The target is a protein annotated as containing a cyanophage baseplate Pam3 plug gp18 domain, from Bacillaceae, and the sequence here may be just one domain of it. The binding site lies mostly near its N-terminus, where a loop leads into a strand.

Target sequence: MRDYVPIEKNRLPERFEMDLAGDTFVFQFNYNKTYDFFTVDLYDYKQNPLVIGEKLVLGVPLWSDLVSDNLPAPTLIPMDESGNTERITFDNFMVTTFLFVDDIAPTQEEPSLESDT

The binder is a 121-residue nanobody, numbered sequentially rather than by an antibody scheme.

Starting sequence: QVQLQESGGGLVQAGGSLRLSCTYSGQTIPIYAMGWFRQAPGKERETVATIYMSIGKRQYADAVKGRFTISRDNAKDTVYLEMNSLKPEDTAVYYCASNLNPYDINRWDNWGQGTQVTVSS

All structures and effects on binding here are computed, not measured. At the start, the binder's CDR2 lies across target Pro6 and along the strand from Glu14 to Asp19, while CDR1 and CDR3 reach the first few residues of the target. Each candidate is compared with the baseline, the best design so far.

The first candidate changes binder tyrosine 52 to phenylalanine, and is predicted to be tolerated, with no real gain. Both rings rest against target Pro6, so the hydroxyl seems dispensable in this setting.

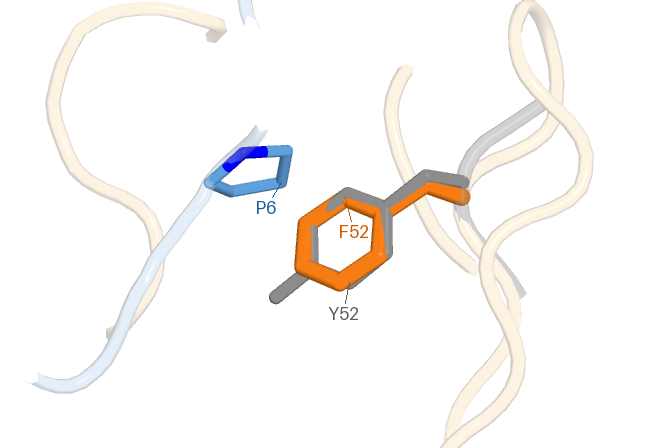
Tyrosine 52 to phenylalanine beside target Pro6, with the old side chain gray, the new one orange and target residues blue. These views use one predicted model apiece and draw its polar contacts as dashes; some don't hold up in repeat predictions, and the text doesn't count them.

Next come lysine 57 to leucine and tyrosine 103 to tryptophan, which together underperform badly in silico. Lys57 hydrogen-bonds to the backbone of target Pro6, lies against Pro6, Phe16 and Met18, and forms a salt bridge with Glu14, while Tyr103 touches Met1. The candidate cannot be placed reliably, and the two effects cannot be separated.

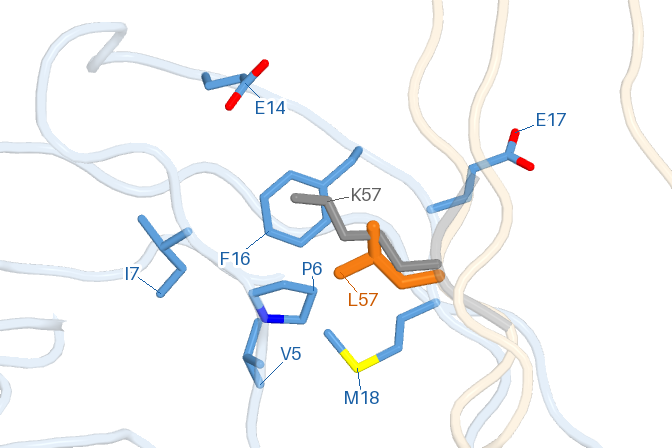
Lysine 57 to leucine, with target residues including Pro6, Glu14, Phe16 and Met18.

Changing arginine 58 to methionine leaves predicted binding about level. Salt bridges to target Glu17 and Asp19 give way to packing along Glu17, Met18 and Asp19, and the backbone hydrogen bond to Glu17 survives. That packing may offset the lost charge pairing.

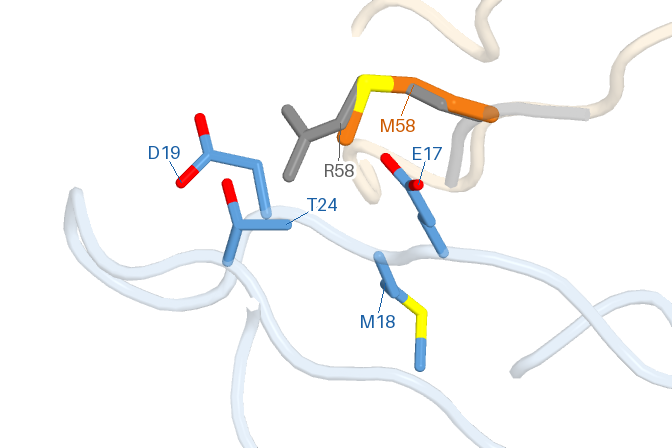
Arginine 58 to methionine near target Glu17, Met18 and Asp19, with the old binder overlaid on the new pose.

Lysine 57 to methionine also makes little difference in the prediction. Methionine gives up the hydrogen bond and salt bridge but still covers target Pro6, Phe16 and Met18. A long, flexible chain on this hydrophobic patch appears sufficient for now.

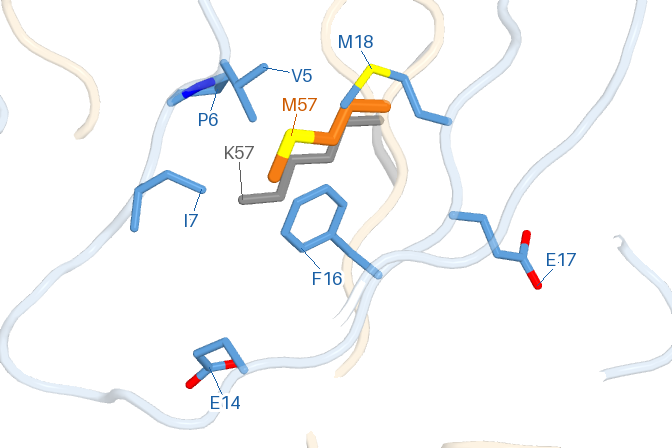
Lysine 57 to methionine among target Pro6, Glu14, Phe16 and Met18.

Tyrosine 52 to threonine, paired with glycine 56 to leucine, is predicted to be damaging. One substitution removes the ring from target Pro6, and the other adds bulk where glycine only grazed Glu17 through Asp19. No dependable pose emerges to show which matters.

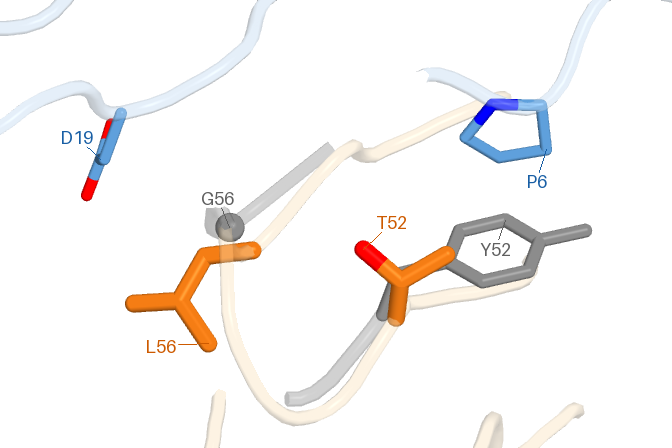
Tyrosine 52 to threonine and glycine 56 to leucine, with target Pro6 and Asp19.

Combining tyrosine 52 to phenylalanine with glutamine 59 to tyrosine comes out behind in the prediction, and the pose is uncertain. Phe52 was tolerated alone, so suspicion falls on the combination or on replacing Gln59, which hydrogen-bonded to target Glu8.

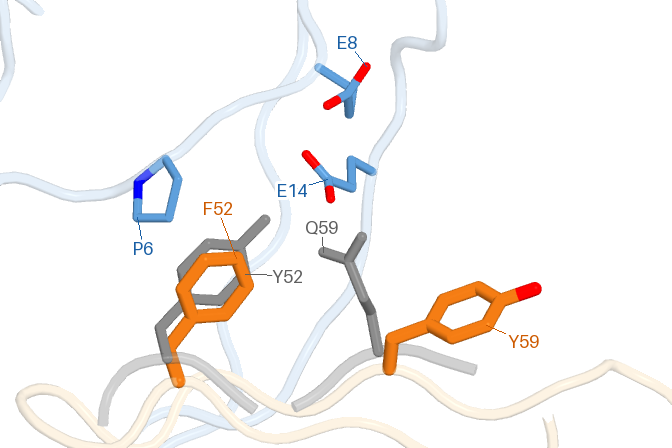
Tyrosine 52 to phenylalanine and glutamine 59 to tyrosine, with target Pro6, Glu8 and Glu14.

With lysine 57 changed to threonine, predicted binding is weaker. The complex has no trustworthy structure, but a short, branched side chain probably cannot span target Pro6, Phe16 and Met18 as lysine and methionine do.

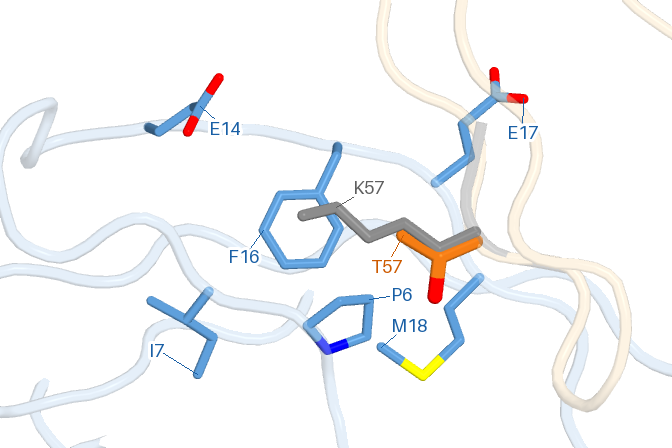
Lysine 57 to threonine, with target Pro6, Glu14, Phe16 and Met18.

Tyrosine 103 to aspartate outperforms the baseline in silico and replaces it. Asp103 loses the contact with target Met1 and makes no lasting one of its own. Elsewhere, binder Ile55 meets target Val101 and Gln59 hydrogen-bonds to Glu14, while Ile55 and Arg72 lose their links to Asp19. The contacts offer no clear explanation for the gain.

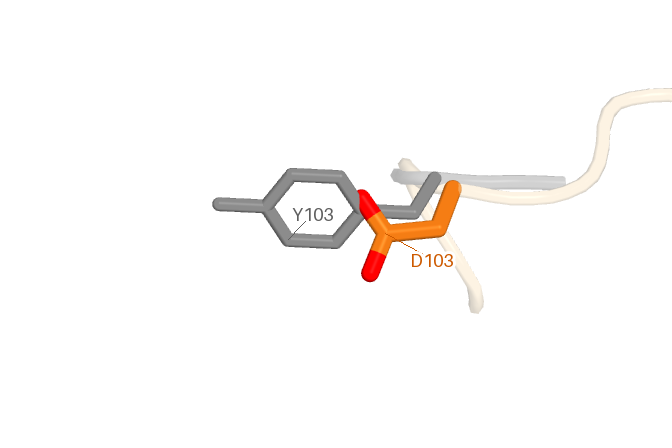
Tyrosine 103 to aspartate, with the old binder overlaid on the new pose and no target residue near enough to draw.

Asparagine 99 to arginine is predicted to stabilize the complex greatly, and it joins Asp103 in the baseline. Asn99 had no stable partner, whereas the longer, positively charged arginine forms a salt bridge with target Glu8. Binder Tyr52 now leans on Glu8 too. Engaging this glutamate appears to far outweigh the hydrogen bond lost between binder Ser54 and target Asp3.

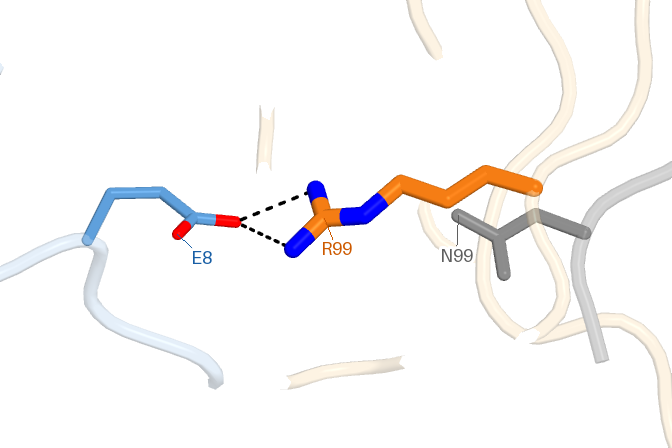
Asparagine 99 to arginine beside target Glu8.

The pair arginine 58 to asparagine and asparagine 106 to aspartate falls far behind in the prediction. Asp106 gains a salt bridge with target Arg11, but position 58 loses its hold on Glu17 and Asp19, including the backbone hydrogen bond, and the binder shifts. Losing the strand is a plausible cause, though neither substitution is tested alone.

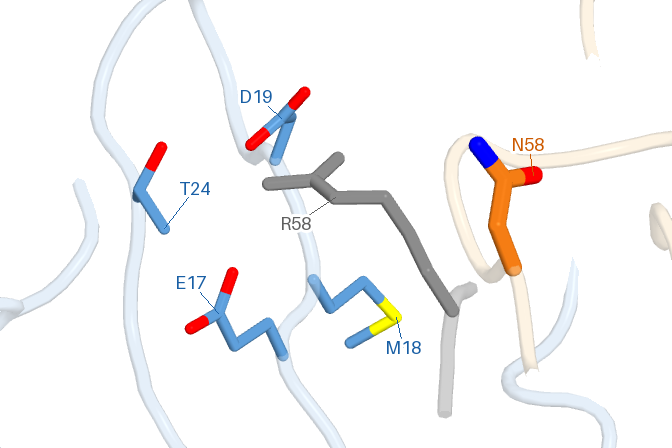
Arginine 58 to asparagine, with target Glu17, Met18, Asp19 and Thr24.

Lysine 57 to methionine, together with arginine 99 back to asparagine, is predicted to be severely damaging. The salt bridges to target Glu14 and Glu8 both disappear, binder Tyr52 lets go of Glu8, and the pose moves. Renewed hydrogen bonds to target Asp3 and Tyr4 seem a poor exchange.

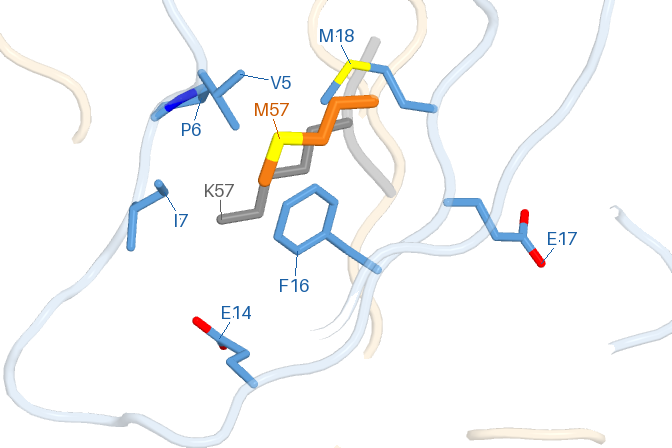
Lysine 57 to methionine, with target residues including Pro6, Glu14, Phe16 and Met18.

Tyrosine 52 to isoleucine underperforms in silico. By now the tyrosine lies against target Pro6 and Glu8 and hydrogen-bonds to the latter, while isoleucine only brushes Pro6. Binder Arg99 also loses its salt bridge, suggesting that the ring helps organize the contacts around Glu8.

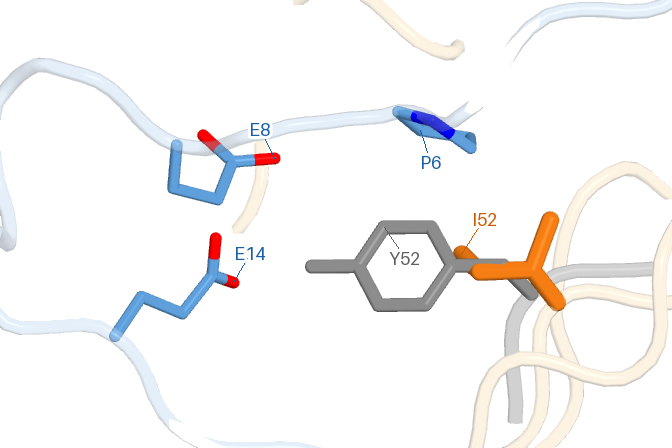
Tyrosine 52 to isoleucine near target Pro6, Glu8 and Glu14.

Lysine 57 to methionine, on its own in this baseline, is predicted to destabilize the complex. The hydrophobic packing remains, but the bonds to target Glu14 and the Pro6 backbone go, as does binder Gln59's hydrogen bond to the Arg15 backbone. This substitution was neutral in the starting design, so the value of lysine's charged tip seems to depend on its surroundings. The drop is smaller than when Arg99 was also removed, which supports that arginine's importance.

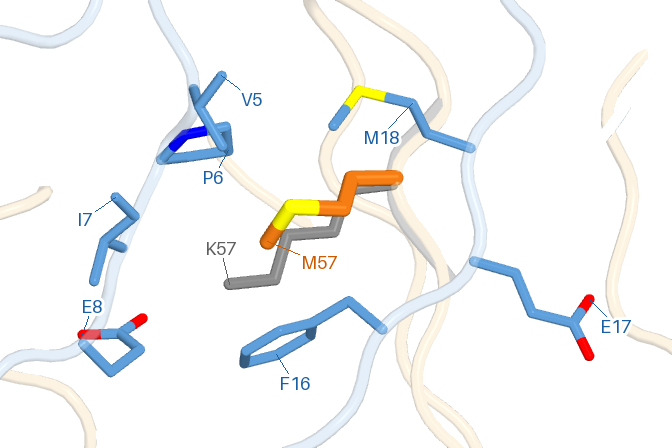
Lysine 57 to methionine among target Pro6, Glu8, Phe16 and Met18.

Predicted binding is much weaker with glutamine 59 changed to tryptophan. Glutamine hydrogen-bonds to target Glu14 and the Arg15 backbone and sits against Phe16, whereas tryptophan hardly reaches Arg15. A slim amide that both donates and accepts hydrogen bonds likely suits this strand better than a bulky ring.

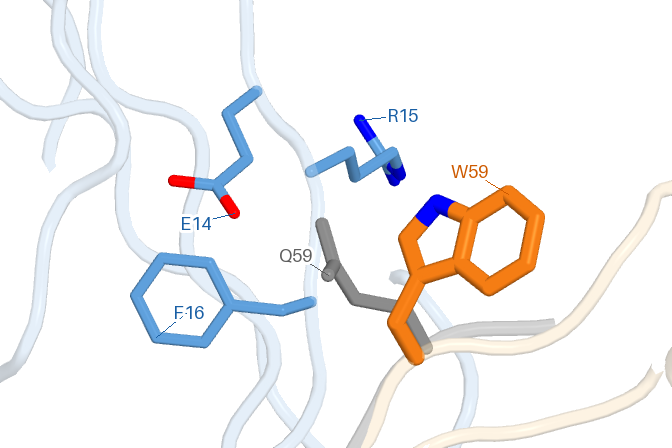
Glutamine 59 to tryptophan beside target Glu14, Arg15 and Phe16.

Tyrosine 32 to methionine with arginine 58 to lysine underperforms by a wide margin in silico. Met32 leaves target Pro6, where the tyrosine had settled. Lys58 keeps the backbone hydrogen bond and the Asp19 salt bridge but drops the salt bridge to Glu17. Binder Arg99 also parts from Glu8, so several losses could contribute.

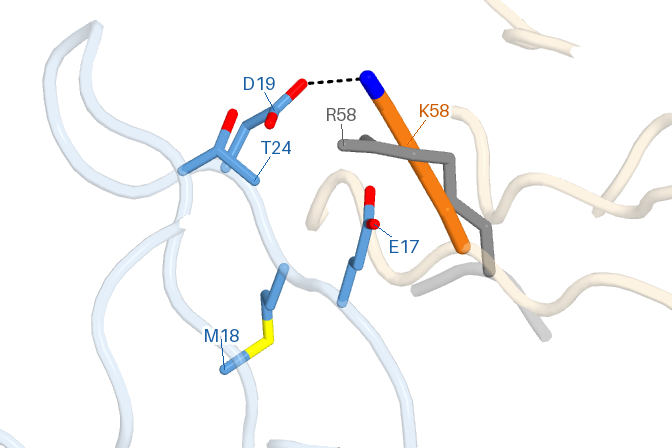
Arginine 58 to lysine, with target Glu17, Met18, Asp19 and Thr24.

Changing lysine 57 to leucine and arginine 58 to asparagine is predicted to destabilize the complex sharply. No convincing pose remains. The pair removes the positive charges that faced target Glu14, Glu17 and Asp19 and shortens both side chains, which probably loosens the grip on the strand.

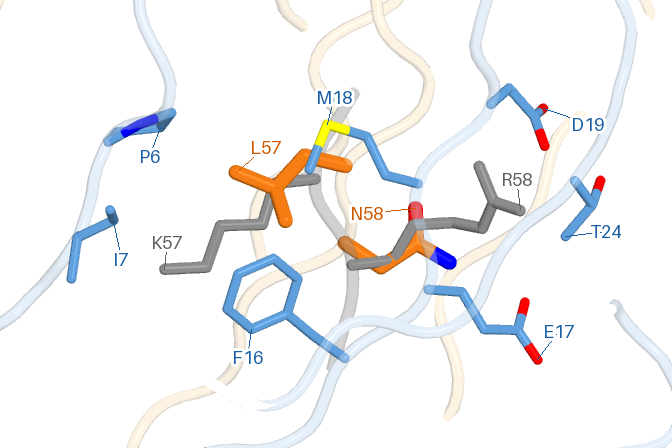
Lysine 57 to leucine and arginine 58 to asparagine, with target Pro6 and Phe16 through Asp19.

A candidate with tyrosine 32 to tryptophan and glycine 56 to arginine comes out far behind in the prediction. Trp32 touches target Tyr4 as well as Pro6, and Arg56 lies against Asp19 and makes a backbone hydrogen bond with it. These additions do not explain the decline, but the pose shifts, perhaps to accommodate the bulk.

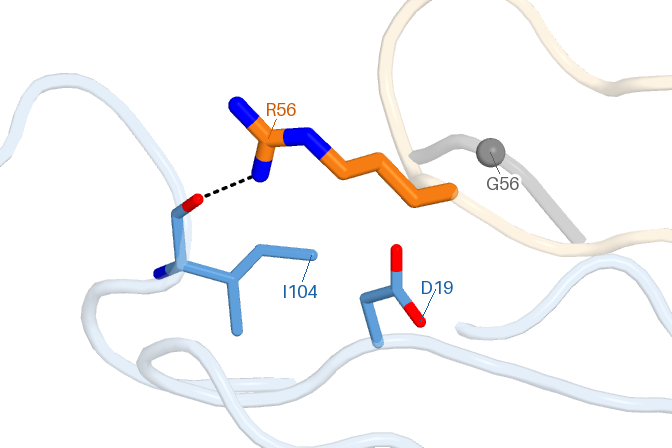
Glycine 56 to arginine, with target Asp19 and Ile104.

Isoleucine 105 to proline plus asparagine 106 to aspartate is predicted to be advantageous, and both are kept. Proline preserves the packing against target Glu8 and Arg11 and may stiffen CDR3. Aspartate turns a glancing contact with Arg11 into a salt bridge, this time with binder Arg58 in place. Either or both could supply the gain.

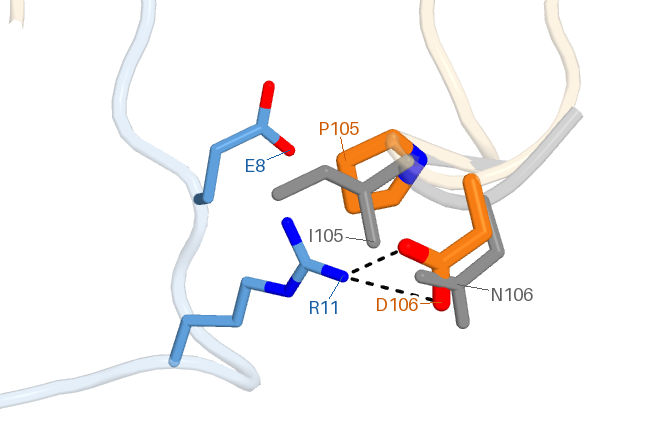
Isoleucine 105 to proline and asparagine 106 to aspartate, with target Glu8 and Arg11.

That candidate is the best overall. It carries Arg99, Asp103, Pro105 and Asp106, all in CDR3, and has a confidently modelled interface with much stronger predicted binding than the starting design.

Final sequence: QVQLQESGGGLVQAGGSLRLSCTYSGQTIPIYAMGWFRQAPGKERETVATIYMSIGKRQYADAVKGRFTISRDNAKDTVYLEMNSLKPEDTAVYYCASRLNPDDPDRWDNWGQGTQVTVSS

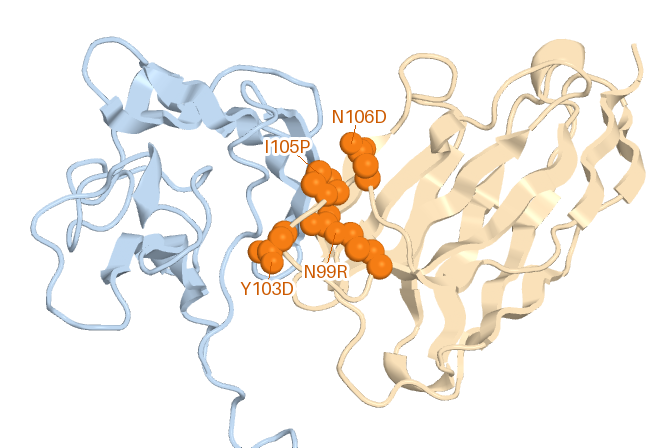
The final complex, with the target pale blue, the binder pale orange and the side chains that differ from the start as orange spheres.

The predictions favor a binder that covers this target's hydrophobic patch and complements the charges around it. Binder Tyr32, Tyr52 and Ile55 gather on target Pro6, with Ile55 also reaching Met18 and Val101. Position 52 does best with an aromatic ring. Along the strand, the preferred side chains are a long, positive lysine at 57 for Pro6, Phe16 and Glu14, and a slim, polar glutamine at 59. Position 58 appears to need a long side chain and its backbone hydrogen bond to Glu17. Arginine serves, as did methionine early on.

In CDR3, the largest predicted gain comes from arginine at 99 facing target Glu8. Aspartate is favored over tyrosine at 103, and the Pro105 and Asp106 pair suits target Arg11. The predictions argue against removing Arg99, shortening residue 57, putting an aliphatic side chain at 52 or placing a large ring at 59. Replacing Tyr32, enlarging Gly56 and shortening Arg58 also look risky, although those were only tried alongside other substitutions.